# Interface edits in a minibinder for a CPA2 family antiporter regulatory subunit

The target is a potassium/proton antiporter regulatory subunit of the CPA2 family from Actinomycetota, or possibly one domain of it.

Target sequence: MDIFETPLPGVGVRYEFTAETGDHVGVVVRRDGKRDIALYDRDDPDSCRGTVELSEGDAGKMAELLGGSNIIARLEDLRHTIVGLAIEWVTMPATGGLVGRPLAEGRIRTETSASVVAVIRGDQGIPGIEPSFVFEQGDVVLVMGSDEAVDRAAAILTG

Starting binder sequence: HNSDDDEEAQALFEELMLVFGELAIPLVLKAQALEAAGLEGSVEYREVRRTRAQISFIGVFGFQAMENDDVPIDRLRELLALLKQFQ

The two are predicted to dock like this:
């Protein structure tokens, strides 16, 4: 079963799938936590049979009634308990920051609490880089932590 | 909590970050290849974006566990197990 995801800027994310019965189902997860559930016509996927709006709490009860084991639903439940955490893909500039310098020189974990998770260089990736790893222009550095920590780490990396 | 728990939690968190990086690298590379081919509208591209979002939430929850739980070991084990399902 394939689930298709469509970002809706300013609104949320729409998820769609076709049930084994042939019914086409859509769910819009709004930024405010509400969900819109839509059932589409089996023979005409552009025709919506009906919609219902669920509060965040209603959606939780629905998930429990439906069995609640979907990995996406499990991740959505956890997301509602977390605020201010981020991941960023930071592209290293031509000059400045830590370009041409080792990871250790930035003291990123100590200064920010963020972690450098991996580096993408060209068509290769390097997980778990060593403190001696020297950054180069064009490296894509994956950084994870709180929003503030990631912003500060990006500033150290790029200068 | 005690020093053995702190060491185990740190080890689990480090493994979570390593597995996350290992999973993220091919997703970023595949997304870049699809973008270069003009295939941002493809099912393949949407699946890459979806998987990236899923593993990102797991990684971020690992940071939450380390910052907010007194003894995050069980939650880190659960998060690691979820993340390894993507391997």
């Amino acid at each position: 079963m394939d689930i298709f995801e469509t970002p809706l800027p300013g609104v949320g994310v729409r998820y769609e799938f076709t049930a084994e019965t042939g019914d086409h189902v859509g769910v819009v997860v709004r930024r405010d936590g509400k969900r819109d559930i839509a059932l589409y016509d089996r023979d005409d996927p552009d025709s919506c049979r009906g919609t219902v709006e669920l509060s965040e709490g209603d959606a939780g009860k629905m998930a429990e009634l439906l069995g609640g084991s979907n990995i996406i639903a499990r991740l959505e439940d956890l997301r509602h308990t977390i605020v201010g955490l981020a991941i960023e893909w930071v592209t290293m500039p031509a000059t400045g920051g830590l370009v041409g310098r080792p990871l250790a020189e930035g003291r990123i974990r100590t200064e920010t609490s963020a972690s450098v998770v991996a580096v993408i260089r060209g068509d290769q990736g390097i997980p778990g880089i060593e403190p001696s790893f020297v950054f180069e222009q064009g490296d894509v550095v994956l950084v994870m932590g709180s929003d503030e920590a990631v912003d500060r780490a990006a500033a150290i990396l790029t200068g | 909590h005690n020093s053995d728990d702190d060491e185990e939690a740190q080890a689990l968190f480090e493994e979570l970050m390593l597995v996350f990086g290992e999973l993220a690298i091919p997703l970023v590379l595949k997304a870049q290849a699809l973008e270069a081919a003009g295939l941002e509208g493809s099912v393949e591209y949407r699946e890459v974006r979806r998987t990236r979002a899923q593993i990102s939430f797991i990684g971020v929850f690992g940071f939450q566990a380390m910052e907010n739980d007194d003894v995050p070991i069980d939650r880190l084990r659960e998060l690691l197990a979820l993340l390894k399902q993507f391997q």

All structures here are predicted, and every effect on binding is computed from them rather than measured.

1. In simulations of the complex, the candidate with Arg46Tyr and Leu82Met is predicted to bind about as favorably as the starting design. The edits fall in the binder's second and third helices. Neither design can be placed reliably on the target, so there are no contacts to interpret. The starting design remains the running best.

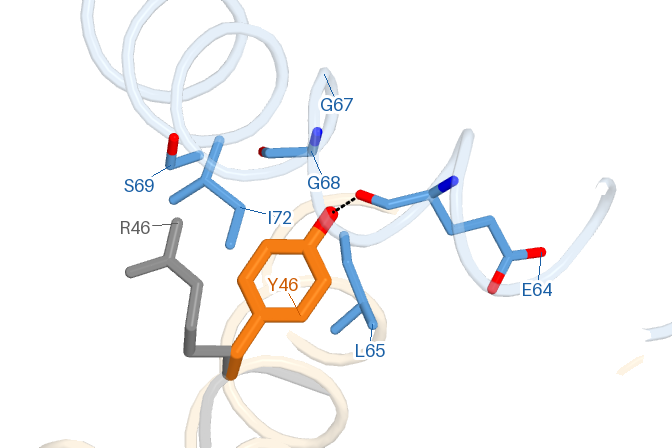
Arg46Tyr near target Glu64, Leu65 and Ile72, with the old binder laid onto the new pose, the old side chain gray, the new one orange and target residues blue. Throughout, dashed lines are the polar contacts of just the one model drawn; the discussion ignores those that don't recur across predictions.

2. The predicted effect of Val60Leu and Phe63Tyr is a large improvement in target engagement. The binder, previously unplaced, now docks with both second-helix residues at the interface. Leu60 rests on a mostly nonpolar patch of target Ile82, Leu85, Ala86, Ile87 and Met144. Tyr63 lies against target Leu85, Met144 and Gly145 and hydrogen-bonds to the backbone of target Ser113. Leucine reaches farther than valine, and tyrosine adds a hydroxyl to the ring, so either or both could anchor the helix. This candidate becomes the running best.

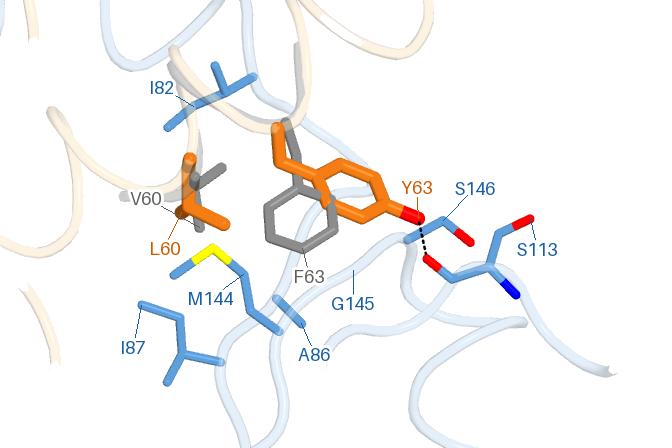
Phe63Tyr and Val60Leu with target Ile82, Ile87, Ser113 and Met144.

3. Met17Trp, Phe57Trp, Gly59Tyr and Tyr63Thr together give a far worse predicted binder. The model no longer settles on a binding mode. In the running best, binder Met17 meets target Met144, Gly59 grazes the same residue, and Phe57 leans on target Arg79 and Ile82. Larger rings may crowd these sites, while threonine is probably too short to replace Tyr63. The edits are discarded.

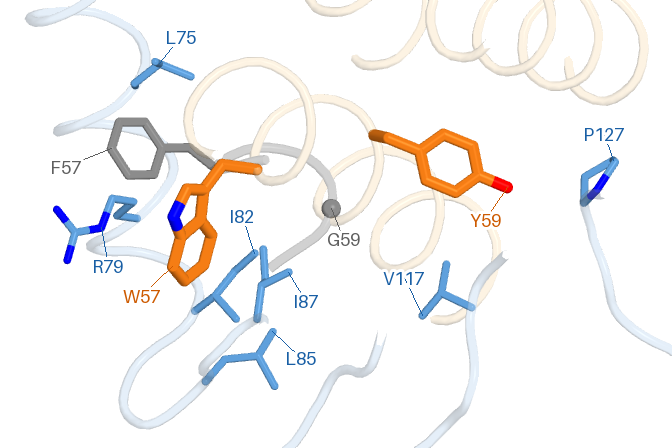
Phe57Trp and Gly59Tyr with target Arg79, Ile82, Leu85 and Ile87.

4. In terms of predicted binding, Phe13Tyr, Ile25Ala, Arg50Ala and Leu60Ser make the binder far inferior to the running best. Its placement becomes uncertain. Binder Phe13 and Arg50 have little or no contact to lose. Ile25, in the first helix, covers target Ala118, Gly125, Ile126 and Pro127, and Leu60 occupies the patch around target Ile87. Shrinking these two nonpolar side chains is the likeliest cause, though neither edit is tested alone. None is kept.

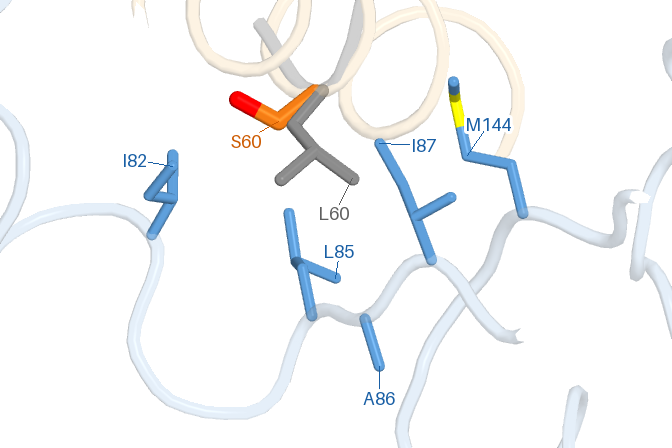
Leu60Ser with target Ile82, Leu85, Ala86, Ile87 and Met144, the two designs superimposed.

5. After Tyr63Pro and Gln64Glu, the binder is expected to hold the target far more loosely than the running best does. No dependable complex emerges. Proline removes the tyrosine ring and hydroxyl and tends to distort a helix. Binder Gln64 hydrogen-bonds to the backbone of target Thr81, and glutamate cannot act as the donor in such a bond. Either edit could be responsible, and both are dropped.

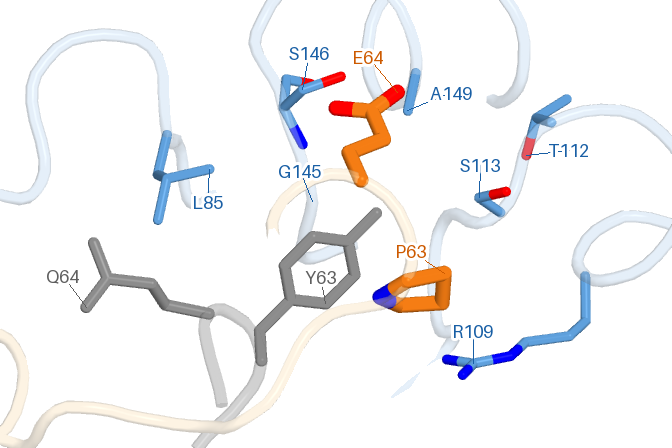
Tyr63Pro and Gln64Glu with target Leu85, Arg109, Ser113 and Gly145, the two designs superimposed.

6. The candidate with Gln54Trp, Tyr63Leu, Glu67Tyr and Leu82Val, set against the running best, is modelled as a much weaker binder. It too lacks a well-defined position. Binder Gln54 only brushes target Ile72, Glu67 has no steady partner, and Leu82 sits against target Ile71 and Leu75. Leucine at 63 keeps nonpolar bulk but cannot hydrogen-bond through its side chain. Each replacement of Tyr63 so far accompanies a large setback, which suggests that it matters, although other edits are always present. The running best stands.

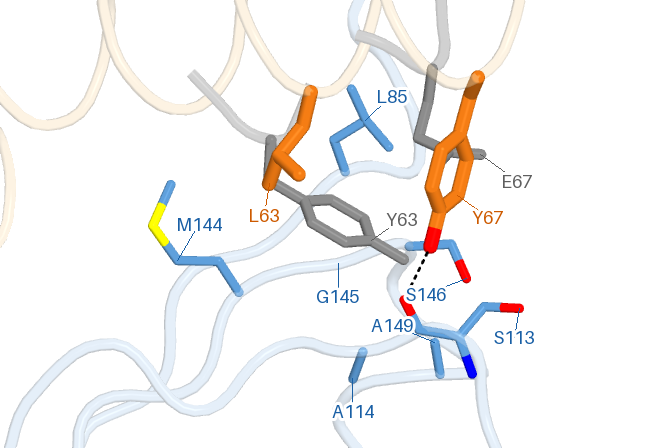
Tyr63Leu and Glu67Tyr with target Leu85, Ser113, Met144 and Gly145.

7. In simulations, the Leu18Trp and Leu82Ile candidate is predicted to bind less favorably than the running best. Binder Trp18 meets target Pro127 as leucine does, gaining no new partner. Binder Ile82 keeps target Ile71 but loses Leu75, perhaps because its branching changes its reach. Elsewhere, binder Phe20 parts from target Ile87. The thinner nonpolar contact may explain the decline, and the edits are set aside.

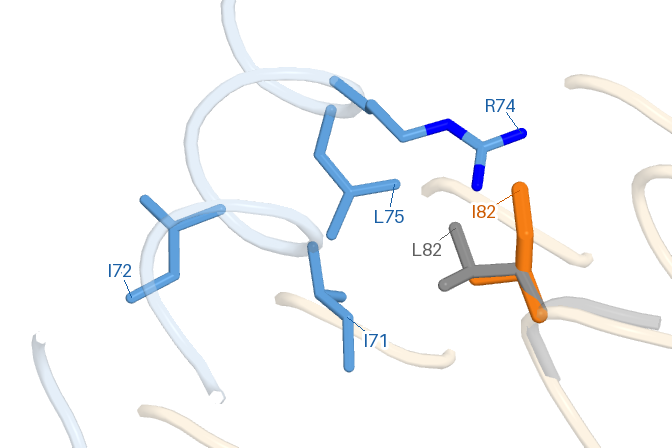
Leu82Ile with target Ile71, Ile72, Arg74 and Leu75.

8. With Gly59Ala and Gln64Asn, predicted target engagement improves. Binder Ala59 turns a glancing contact with target Met144 into real packing, and alanine also suits a helix better than glycine. In this model, binder Asn64 lies against target Thr81 and Ile82 in place of the glutamine's hydrogen bond. Binder Leu29 also gains target Ile120, and binder Leu79 gains target Leu75. A closer overall fit is a plausible reason, and the pair is carried into the new running best.

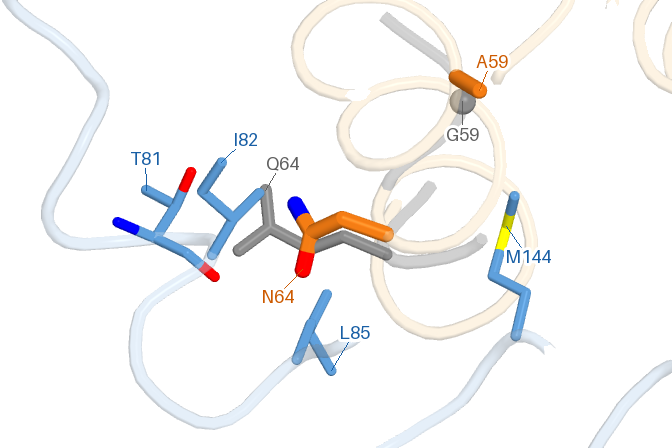
Gln64Asn and Gly59Ala with target Thr81, Ile82, Leu85 and Met144.

9. Phe20Ile and Phe57His yield a much worse binder in the prediction. Binder Phe20 spans target Ile87, Val117, Leu142 and Met144, of which isoleucine retains only Val117 and Met144. Binder Phe57 lies along target Leu75, Glu76, Arg79 and Ile82, whereas the more polar histidine just skims Leu75. The binder shifts, its Leu60 slipping off target Ala86 and Ile87. New first-helix contacts with target Ile87, Trp89 and Leu142 apparently do not compensate. Neither edit is retained.

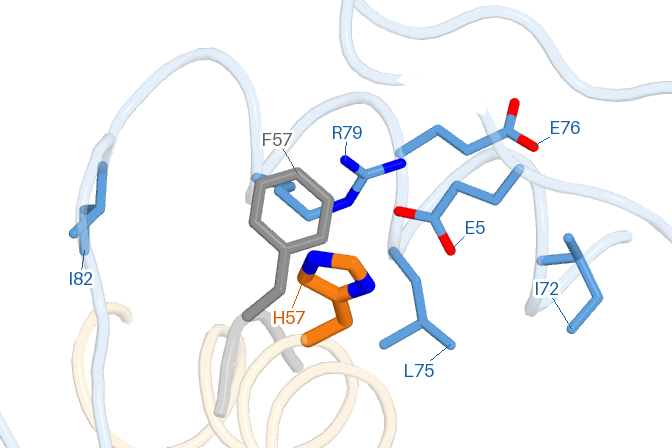
Phe57His with target Leu75, Glu76, Arg79 and Ile82.

10. Val28Tyr is expected to make the binder far superior to the running best. Binder Val28, in the first helix, touches target Trp89 and Ile120. Tyrosine keeps both and extends to target Val140, so its ring seems to cover nonpolar strand surface that valine cannot reach. Since this is the only edit, the predicted gain belongs to it. The candidate becomes the running best.

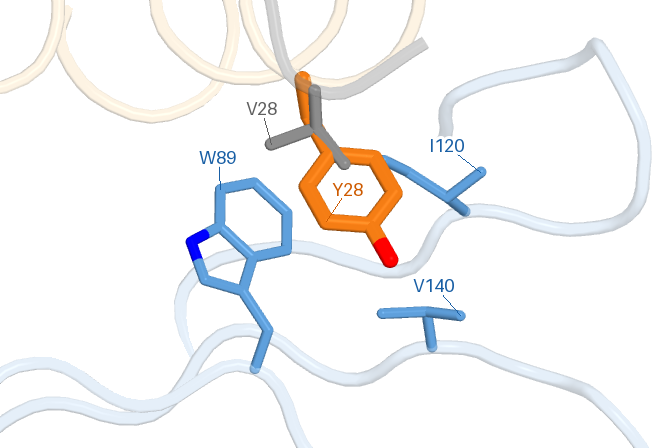
Val28Tyr with target Trp89, Ile120 and Val140.

11. After Ala24Leu, Ile25Pro, Tyr28Leu and Phe61Ala, the modelled grip on the target is looser than that of the running best. Binder Leu24 trades target Trp89 for Leu142, and Leu28 trades target Val140 for Leu142. Binder Pro25 also reaches Leu142 but gives up target Ala118, Ile126 and Pro127. Binder Ala61 keeps target Leu78 while losing Leu75 and Ile82. Some contacts form elsewhere, but binder Phe20 loses target Leu142 and Ala59 loses target Met144. Narrower coverage by the first helix is one possible cause, and the set is discarded.

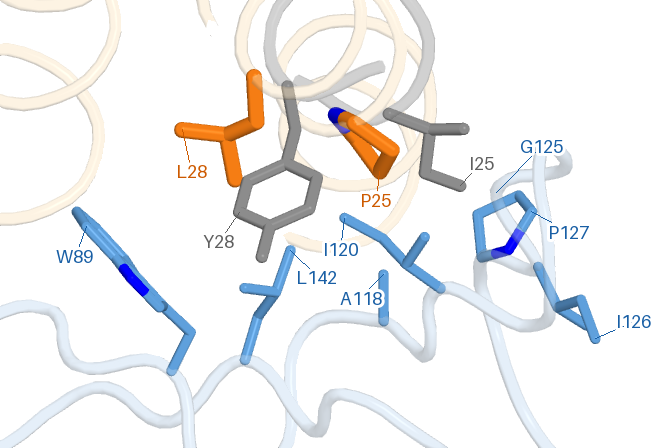
Ile25Pro and Tyr28Leu with target Trp89, Ile120, Pro127 and Leu142.

12. The Leu18Phe candidate is predicted to be about equivalent to the running best as a binder. Both side chains rest on target Pro127 alone, as tryptophan does in candidate 7. Extra bulk here appears to find nothing more to cover. Leu18 stays.

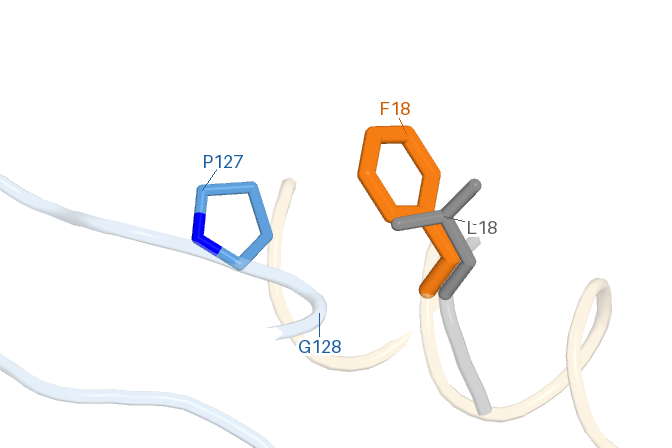
Leu18Phe with target Pro127 and Gly128.

13. In simulations, the Arg75Val candidate is computed to bind about as favorably as the running best. Binder Arg75, in the third helix, makes only faint contact with target Leu78, and valine makes no lasting contact. The position appears peripheral, and the running best is unchanged.

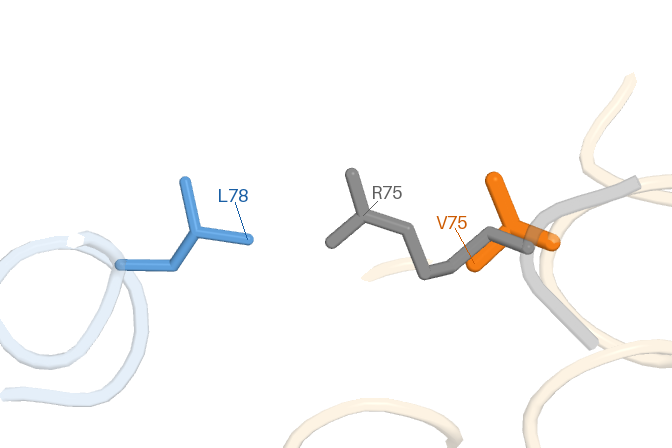
Arg75Val with target Leu78.

14. The computed effect of Phe20Trp, Leu29Ala, Arg50Met and Phe61His is a large reduction in target engagement. The binder can no longer be docked with confidence. Tryptophan may be too large for the site of binder Phe20, among target Ile87, Val117, Leu142 and Met144. Alanine shortens a side chain that meets target Ile120 and Asp123, and histidine brings polarity toward target Leu75, Leu78 and Ile82. Binder Arg50 has just a marginal contact with target Glu64 to lose. The causes cannot be separated, and no edit is kept.

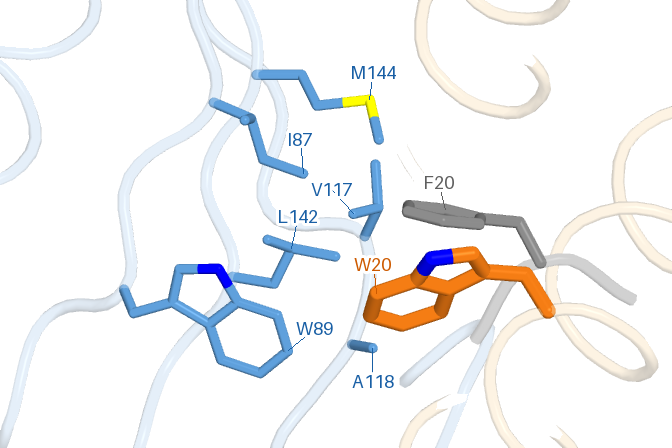
Phe20Trp with target Ile87, Val117, Leu142 and Met144.

15. Ser56Asn, Phe57Ile, Phe61Ala and Met66Phe make a better predicted binder. Binder Asn56 firms up serine's light contact with target Ile87. Ile57 keeps target Leu75, Arg79 and Ile82 and exchanges Glu76 for Leu78. Ala61 retains only target Leu78, and Phe66 brushes target Arg109, where methionine has no steady partner. Binder Gln54 and Ile58 now meet target Leu75, and binder Met17 gains target Val117, although Phe20, Ile25 and Ala59 each lose some contact. Smaller side chains at 57 and 61 may let the second helix settle against the target's helix. Phe61Ala also occurs in the less favorable candidate 11, however, so its own effect is unresolved. The whole set enters the running best.

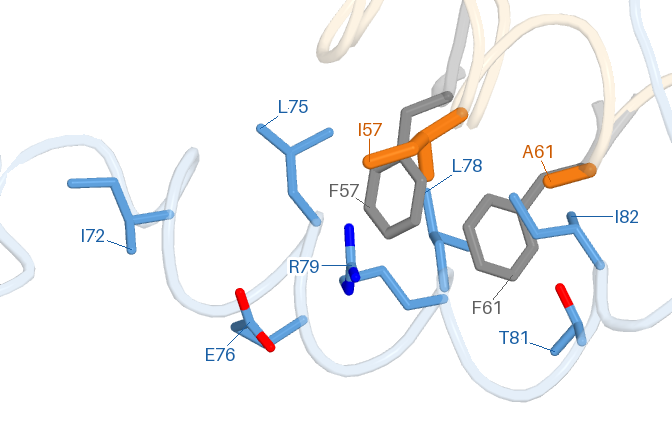
Phe57Ile and Phe61Ala with target Leu75, Leu78, Arg79 and Ile82.

16. In terms of modelled binding, Leu18Ile, Ile25Asn, Leu29Met and Leu60Arg leave the binder inferior to the running best. Binder Ile18 loosens the contact with target Pro127. Asn25 gains a hydrogen bond to the backbone of target Val119 but loses Ala118 and Pro127, while Met29 adds target Asp123 and Gln124. Arg60 keeps all of leucine's partners and hydrogen-bonds to the backbone of target Leu85. Target Met144 loses binder Phe20 and regains Ala59. The contacts alone do not explain the decline, but burying polar and charged groups on nonpolar surface may cost more than the new bonds return. The edits are not kept.

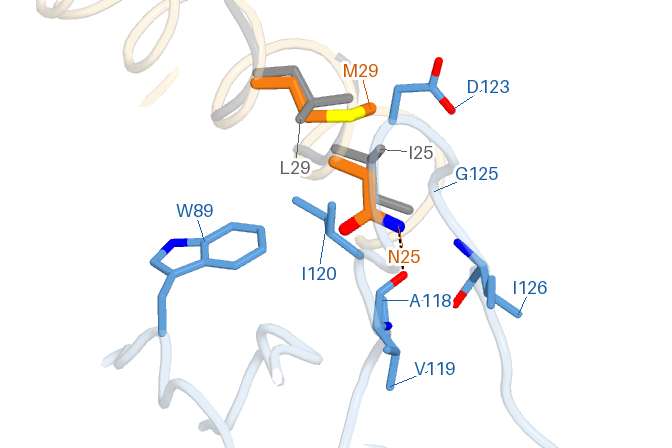
Ile25Asn and Leu29Met with target Ala118, Val119, Ile120 and Asp123.

The best design overall is candidate 15, which has a confidently modelled interface and is predicted to bind far better than the start. It carries Val28Tyr, Ser56Asn, Phe57Ile, Gly59Ala, Val60Leu, Phe61Ala, Phe63Tyr, Gln64Asn and Met66Phe.

Final binder sequence: HNSDDDEEAQALFEELMLVFGELAIPLYLKAQALEAAGLEGSVEYREVRRTRAQINIIALAGYNAFENDDVPIDRLRELLALLKQFQ

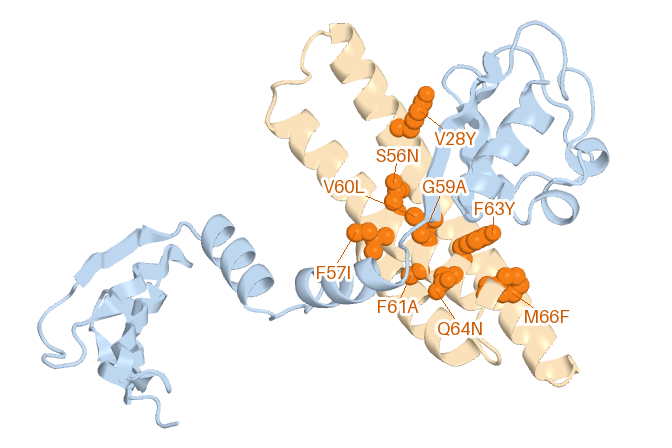
The final complex, with the target pale blue, the binder pale orange and the side chains that differ from the start shown as orange spheres.

For this target, the predictions favor broad nonpolar coverage from the binder's first two helices. In the first, Tyr28 has the clearest support, its long aromatic side chain spanning target Trp89, Ile120 and Val140. Binder Phe20 covers target Ile87, Leu142 and Met144, and the aliphatic Ile25 covers target Ala118, Ile120 and Pro127. In the second helix, the favored arrangement has leucine at 60 on the patch around target Ile87, tyrosine at 63 reaching the backbone of target Ser113, and a nonpolar residue such as isoleucine at 57 against target Leu75, Leu78 and Ile82. Alanine is accommodated at 59 and 61. Polar contacts complete the final model, with binder Asn64 hydrogen-bonding to the backbone of target Thr81 and binder Glu67 forming a salt bridge with target Arg109.

The predictions disfavor designs that replace Tyr63, resize Phe20, put proline in the contacting helices, or place small or polar residues at 25 and 60 or histidine at 57 and 61. These cautions all rest on combined edits and are less certain than the case for Tyr28. The edits tried alone at binder positions 18 and 75 make little predicted difference.